User: The target is the eukaryotic G10 protein.

Target sequence: MVKQFTNVPIPQGWDQIKDELEKYNEMMREAENSSTKGKKKNEYLWPIYRINHLRSRFIYTKYYLDKEISRDLYEYCLDHGYADKDLIAKWKKQGYEYLCCINCISTSNTNYGTTCICRVPRDQLQDDGEDIECINCGCNGCST

Starting minibinder: QYFSKEELLQIIIGYLLELRDLIRELKTASGGDRASTIRLIRIVIRNIKQFTYLFERAVIEEIEANQ

Predicted complex (target, then binder):
Amino acid sequence: MVKQFTNVPIPQGWDQIKDELEKYNEMMREAENSSTKGKKKNEYLWPIYRINHLRSRFIYTKYYLDKEISRDLYEYCLDHGYADKDLIAKWKKQGYEYLCCINCISTSNTNYGTTCICRVPRDQLQDDGEDIECINCGCNGCST
Amino acid sequence: QYFSKEELLQIIIGYLLELRDLIRELKTASGGDRASTIRLIRIVIRNIKQFTYLFERAVIEEIEANQ
């Protein structure tokens, strides 16, 4: 059994975000425990990347955009794995404001050094009535 | 424009090589592995289509800029 390792008091405001964060954490546990039978490695990782993005975006929006949570609560979330510090750091850079996951900007994760389609702004894509899909993370686009 | 025509060509080549590898995998795939491989093939083909469209636009823009 893993005990909670921090004795830091839960910062003020936790009650306003805890239910949403616990929803994401349950989704993550389910995705991590789900069967990988009949799936390629990239496919079974897609839900993990998506949930990591969603929960990180929730915290990022609450802190940087809405300014509804304190710095102490924000740092508590980063320290306890409720949000991805590295991904949030990328969102603060021009061109990466909506990056889906770190893997989509790393050429080391592709066999042939390809750029993910999800990094192409939607307005540059041909509108053929179908959503794009990224082979690395399964998202439908993460650039503006 | 985020990509030069040369960059787009290299991206398209990379996806074509990914497609080749998936087609080879399909020859020995069975069950769920086969279905997953077919799904990935469809995704790669869609990606190639979009990057080919971007390549065409980059070529057209270069021609127009040189007029």

Model: Every structure and outcome here comes from computational prediction, not from an assay.

User: Can glutamate in place of the binder's Leu40 be regarded as beneficial for engaging the target?

Model: Yes, it is predicted to be beneficial. In the second helix, leucine rests against the target's Lys40, Trp46 and Ile135. Glutamate keeps the Ile135 contact and hydrogen-bonds to the backbone of target Asn42 and Glu43. A carboxylate suits backbone amides, which may outweigh repulsion from Glu43. This variant becomes the parent sequence.

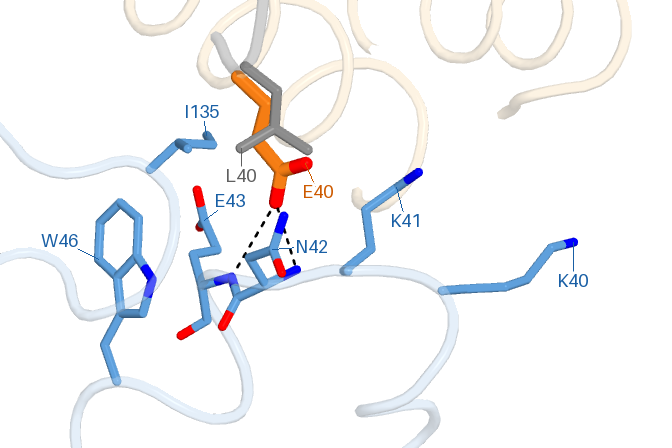
Glutamate (orange) in place of Leu40 (gray), with target residues in blue, including Asn42, Glu43 and Ile135. Dashes in these pictures mark polar contacts in a single prediction; the discussion ignores those that don't recur across predictions.

User: What's the effect of tryptophan in place of Glu18 with aspartate in place of Ser36?

Model: Negative, as modelled. In the first helix, position 18 stays against target Tyr112 and trades a hydrogen bond to Asn111 for contact with Ile135. In the second, position 36 switches its hydrogen bond from target Glu43 to Tyr44. This trial alone cannot separate the replacements.

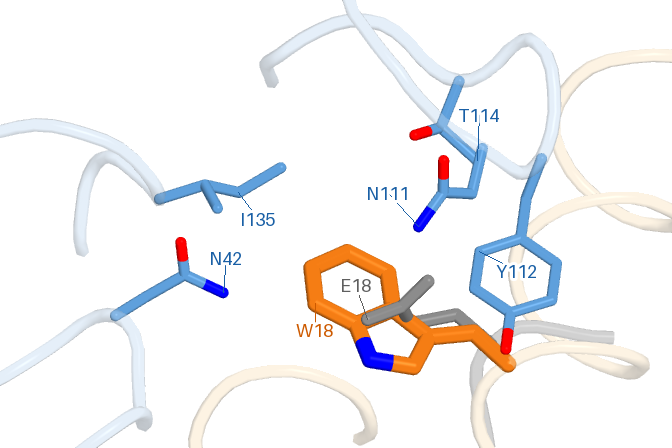
Tryptophan in place of Glu18, with target Asn111, Tyr112 and Ile135.

User: Were the binder to carry glutamine in place of Glu25, how would it fare?

Model: Likely on par with the parent sequence, which stays. This first-helix residue's salt bridge with target Lys41 becomes a hydrogen bond, suggesting that a neutral polar partner is enough.

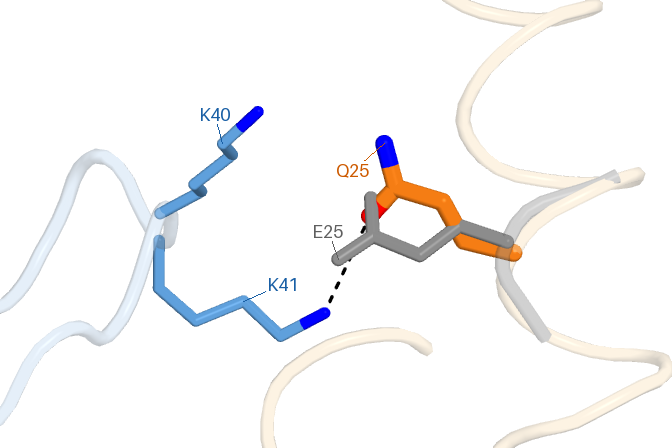
Glutamine in place of Glu25, with target Lys40 and Lys41.

User: With lysine in place of Glu40, is binding increased, decreased or unchanged?

Model: Decreased, in the prediction. Lysine still touches target Ile135 but loses the backbone bonds to Asn42 and Glu43. Its charged amine cannot accept hydrogen bonds, which is probably what this site asks for.

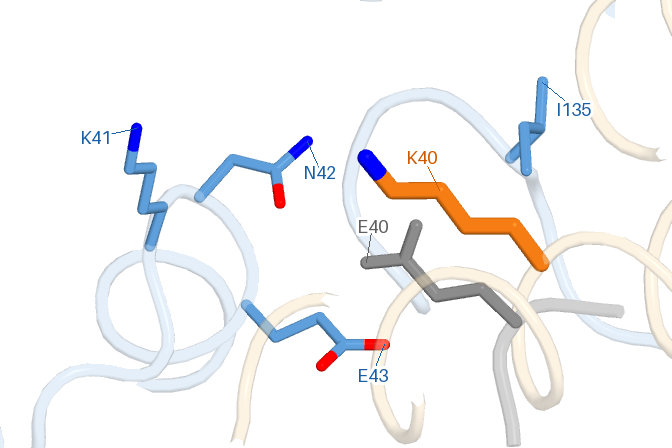
Lysine in place of Glu40, with target Asn42, Glu43 and Ile135.

User: Would you keep or drop a variant with asparagine in place of Ile11 and tryptophan in place of Glu18?

Model: Keep it; predicted binding improves, and both first-helix replacements carry forward. Where isoleucine only leans on target Thr115, asparagine also hydrogen-bonds to its backbone and side chain. Tryptophan gives up glutamate's bond to target Asn111 but spreads across Asn42, Asn111, Tyr112, Ile135 and Asn136. Its earlier setback may therefore reflect the accompanying Asp36, or the absence of Asn11.

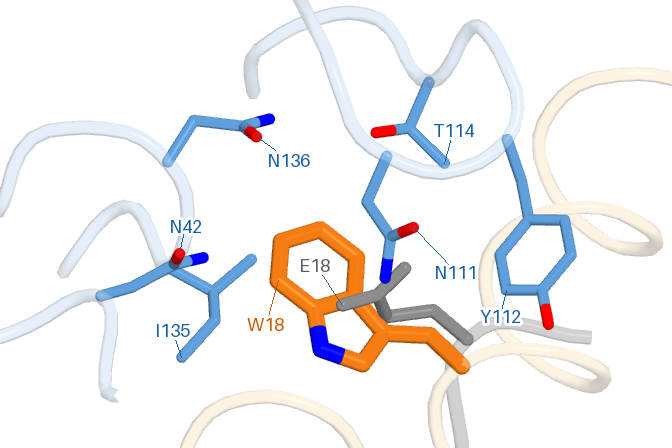
Tryptophan in place of Glu18, with target Asn42, Asn111, Tyr112, Ile135 and Asn136.

User: Is the binder worse than the parent sequence with isoleucine in place of Leu17, glutamate in place of Trp18 and aspartate in place of Ser36?

Model: Yes, it is predicted to be far worse. Position 17 touches target Tyr112 either way, but the broad footprint of position 18 shrinks to Tyr112 alone. Asp36 bonds to target Tyr44 and puts a negative charge beside Glu43, serine's former hydrogen-bond partner. Lost packing and repulsion may both contribute.

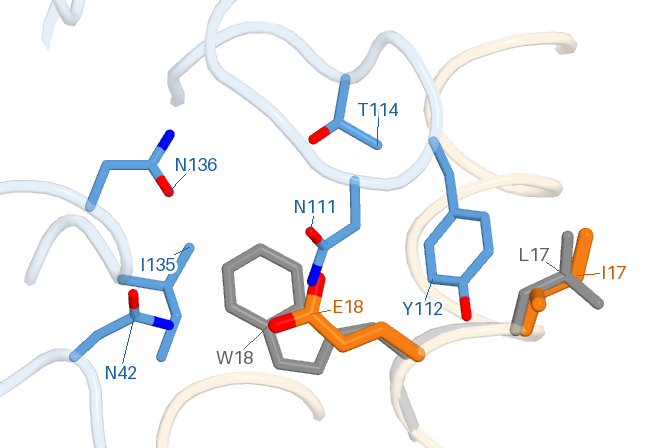
Glutamate in place of Trp18 and isoleucine in place of Leu17, with target Asn111, Tyr112 and Ile135.

User: Can isoleucine in place of Asn47 be regarded as beneficial?

Model: No, it is computed to be inconsequential, so Asn47 stays. This second-helix asparagine hydrogen-bonds to the backbone of target Glu133 and Ile135. Isoleucine cannot, but it keeps the contact with target Ile117 and adds packing against Ile135, apparently an even trade.

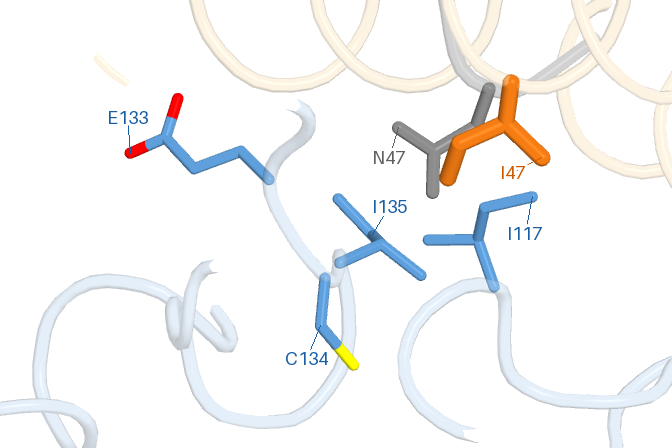
Isoleucine in place of Asn47, with target Ile117, Glu133 and Ile135.

User: What's the effect of tyrosine in place of Phe3 with lysine in place of Arg46?

Model: Neutral, by prediction, and neither is adopted. In the binder's opening loop, either ring lies against target Thr115. In the second helix, lysine retains arginine's salt bridge with target Glu130 but loses the one with Asp128 and a backbone bond to Asp131. Those links may be dispensable, or the replacements may offset each other.

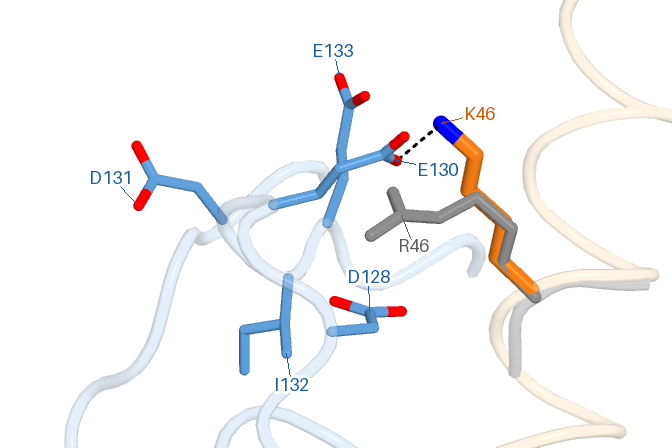
Lysine in place of Arg46, with target Asp128, Glu130 and Asp131.

User: How would the binder fare with arginine in place of Trp18?

Model: Likely worse than the parent sequence. Arginine reaches target Tyr112 and Ile135 but lets go of Asn42, Asn111 and Asn136. This lone replacement supports tryptophan's own contribution: a broad, rigid ring seems to cover these loops better than a flexible, charged chain.

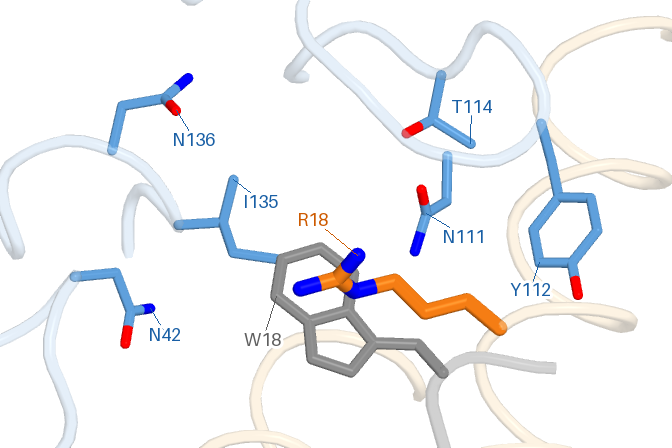
Arginine in place of Trp18, with target Asn42, Tyr112, Ile135 and Asn136.

User: Classify binding as increased, decreased or unchanged with asparagine in place of Gln1, tyrosine in place of Phe3 and leucine in place of Val44.

Model: Increased, as modelled, and all three enter the parent sequence. Asn1 only grazes target Gln124, where glutamine has no stable contact. Tyr3 keeps target Thr115, adds Val120 and hydrogen-bonds to the Cys116 backbone. Leu44, in the second helix, meets target Ile135 as valine does, perhaps more snugly. Tyrosine's bond is a plausible help, but it is absent from the earlier Tyr3 trial, and no replacement can take sole credit.

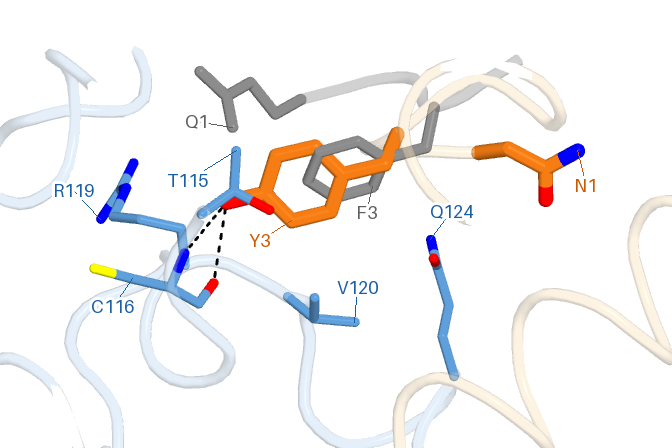
Tyrosine in place of Phe3 and asparagine in place of Gln1, with target Thr115, Cys116, Val120 and Gln124.

User: Would you keep or drop valine in place of Tyr2, phenylalanine in place of Tyr15 and leucine in place of Phe51?

Model: Drop them; predicted binding suffers. In the opening loop, valine retains target Pro121 but loses tyrosine's packing and hydrogen bond with Arg119. Phe15, in the first helix, lacks the hydroxyl that bonds to the target's Thr115 backbone. Leu51, in the second, keeps target Ile117 but loses Cys116. Each gives something up, so the cause is unresolved.

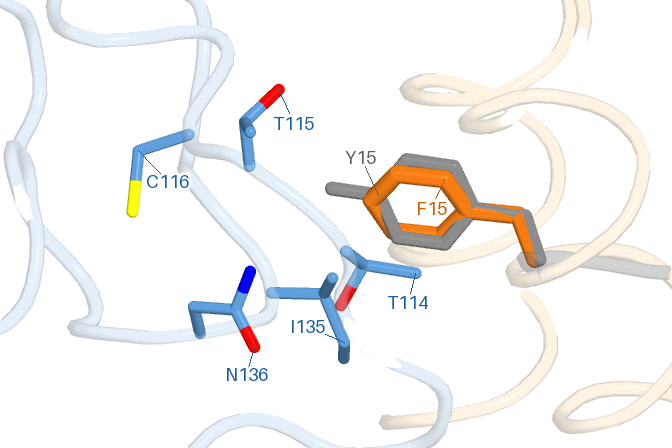
Phenylalanine in place of Tyr15, with target Thr114, Thr115 and Ile135.

User: Is the binder worse than the parent sequence with serine in place of Asn11, phenylalanine in place of Tyr15 and lysine in place of Glu64?

Model: No, it is predicted to be better, and all three carry forward. Serine preserves asparagine's hydrogen bonds to target Thr115 with less packing. Phe15 again loses its backbone bond while staying against target Thr114 and Ile135. Position 64 makes no lasting contact either way. Elsewhere, binder Asp33 and Ser36 gain polar links to target Lys41 while Glu25 loses its salt bridge, so the contacts don't clearly explain the gain. The result does hint that the previous setback comes from position 2 or 51.

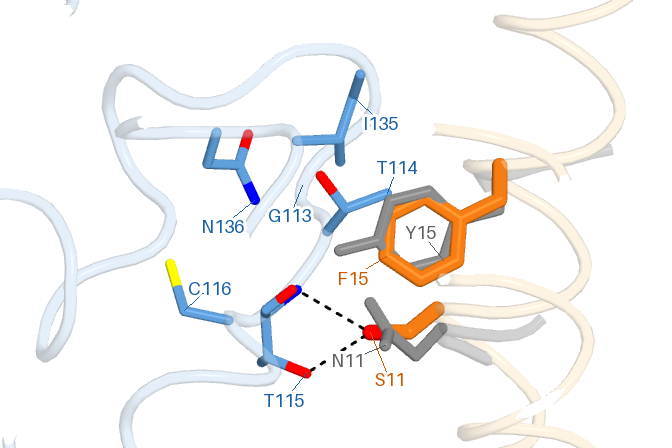
Phenylalanine in place of Tyr15 and serine in place of Asn11, with target Thr114, Thr115 and Ile135.

User: Can aspartate in place of Tyr2, serine in place of Tyr3 and tryptophan in place of Thr37 be regarded as beneficial?

Model: No, they are predicted to be detrimental together. The tyrosines cover target Thr115, Cys116 and Arg119 through Pro121, whereas their small polar replacements find no stable hold. In the second helix, Trp37 exchanges threonine's hydrogen bond to target Lys41 for packing. Releasing the opening loop is a likely cost.

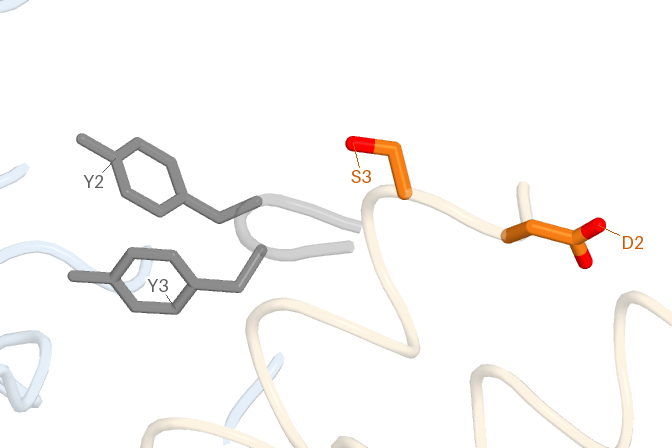
Serine in place of Tyr3 and aspartate in place of Tyr2, with the old binder laid onto the new pose and no target residue near enough to draw.

User: What's the effect of lysine in place of Leu44 with aspartate in place of Tyr53?

Model: Negative, and strongly so in the prediction. Lysine abandons leucine's contact with target Ile135. Further along the second helix, aspartate hydrogen-bonds to target Gln126 but loses tyrosine's packing against Leu125. Both put charge where the target offers a hydrophobic side chain, which probably explains the drop, though their shares are unknown.

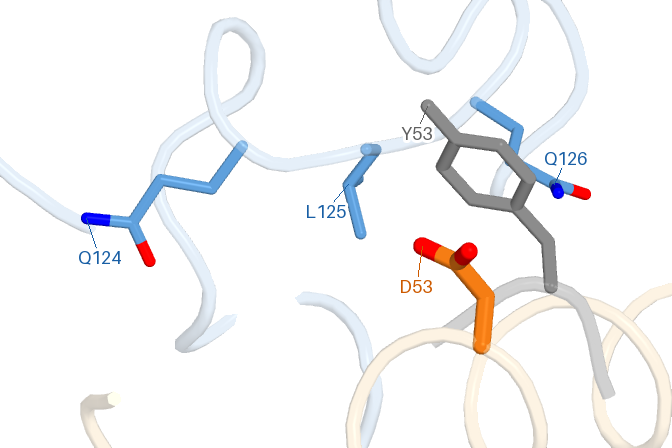
Aspartate in place of Tyr53, with target Gln124, Leu125 and Gln126.

User: How would the binder fare with serine in place of Tyr3, glutamine in place of Glu25 and lysine in place of Arg46?

Model: Likely worse than the parent sequence. Serine loses tyrosine's hold on target Thr115, Cys116 and Val120. Gln25 gives up a backbone bond to target Lys40 and merely brushes Lys41, while Lys46 keeps only target Glu130. Since the latter two replacements appear in neutral trials, losing Tyr3 is the likeliest cause.

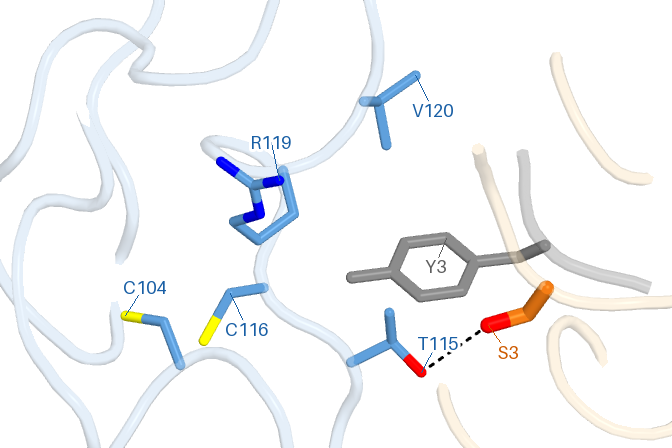
Serine in place of Tyr3, with target Thr115, Cys116 and Val120.

User: Is binding increased, decreased or unchanged with leucine in place of Phe15 and phenylalanine in place of both Leu22 and Tyr53?

Model: Unchanged, as computed, so the parent sequence stands. Leu15 keeps target Thr114 but loses Ile135, and Phe22, also in the first helix, loses leucine's contacts with target Lys40 and Lys41. Phe53 sits against target Leu125 and Gln126 just as tyrosine does, suggesting that the ring matters more than the hydroxyl.

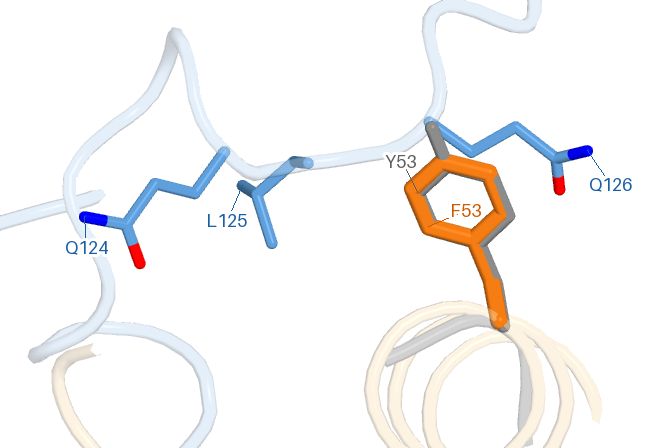
Phenylalanine in place of Tyr53, with target Leu125 and Gln126.

User: Would you keep or drop lysine in place of Arg39?

Model: Either way; predicted binding doesn't shift, and Arg39 stays. Both side chains form a salt bridge from the second helix to target Glu43, so either positive group seems to serve.

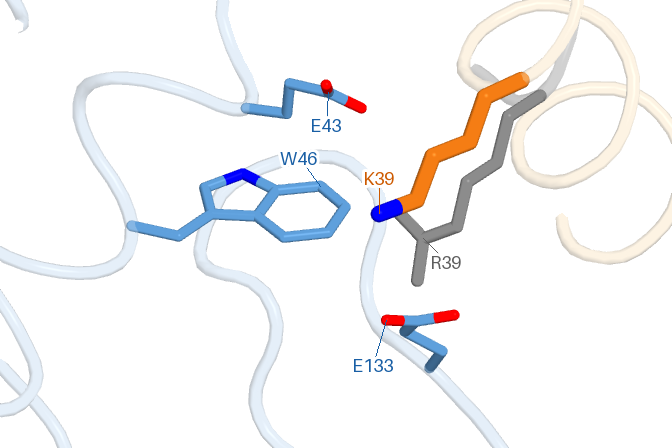
Lysine in place of Arg39, with target Glu43, Trp46 and Glu133.

User: Is the binder worse than the parent sequence with tryptophan in place of Asn47, tyrosine in place of Gln50 and valine in place of Phe51?

Model: Yes, it is predicted to be far worse. In the parent sequence, Asn47 bonds to the target backbone at Glu133 and Ile135, Gln50 does so at Gln126, and Phe51 lies against target Cys116 and Ile117. The variant cannot be placed reliably, so its contacts are unknown. Bulky rings may crowd this stretch of the second helix, while valine may leave a gap.

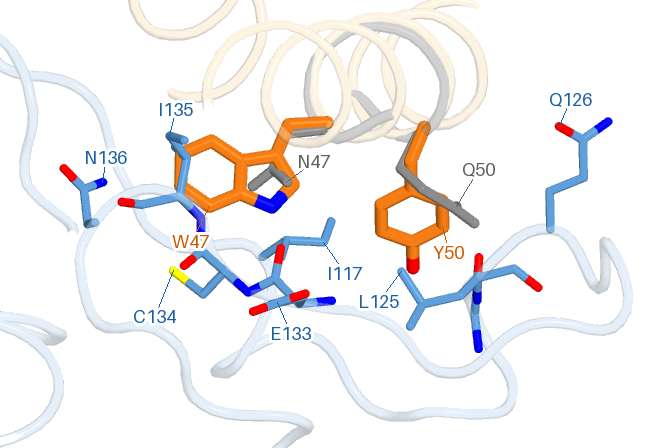
Tryptophan in place of Asn47 and tyrosine in place of Gln50, laid onto the earlier design's pose, with target Ile117, Gln126, Glu133 and Ile135.

User: Which design comes out best, and what does this target want from a binder?

Model: The best carries Asn1, Tyr3, Ser11, Phe15, Trp18, Glu40, Leu44 and Lys64. It is predicted to bind far better than the starting design, with a confidently modelled interface.

Final sequence: NYYSKEELLQSIIGFLLWLRDLIRELKTASGGDRASTIREIRILIRNIKQFTYLFERAVIEEIKANQ

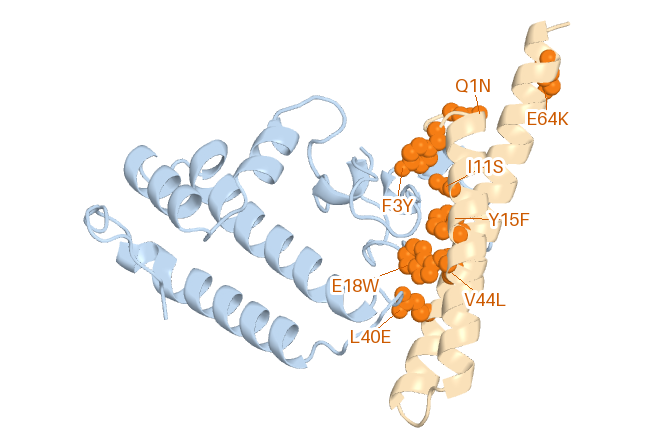
The final complex, with the target pale blue, the binder pale orange and side chains that differ from the start as orange spheres.

The predictions favor aromatic cover for the target's loops: tryptophan at binder position 18 against Tyr112 and Ile135, and tyrosines at 2 and 3 along the stretch from Thr115 to Pro121. They also appear to favor hydrophobic side chains at 44, 51 and 53, facing target Ile135, Ile117 and Leu125, although that evidence comes from combined replacements.

Around this packing, they favor polar groups that reach the target's backbone: glutamate at binder position 40 for Asn42 and Glu43, and serine or asparagine at 11 for Thr115. There is latitude for glutamine at 25, lysine at 39 and isoleucine at 47.

The predictions argue against lysine at 40 and arginine at 18. Less directly, they disfavor small residues at 2 and 3, aspartate at 36, charges at 44 and 53, and bulky rings at 47 and 50 combined with a smaller residue at 51.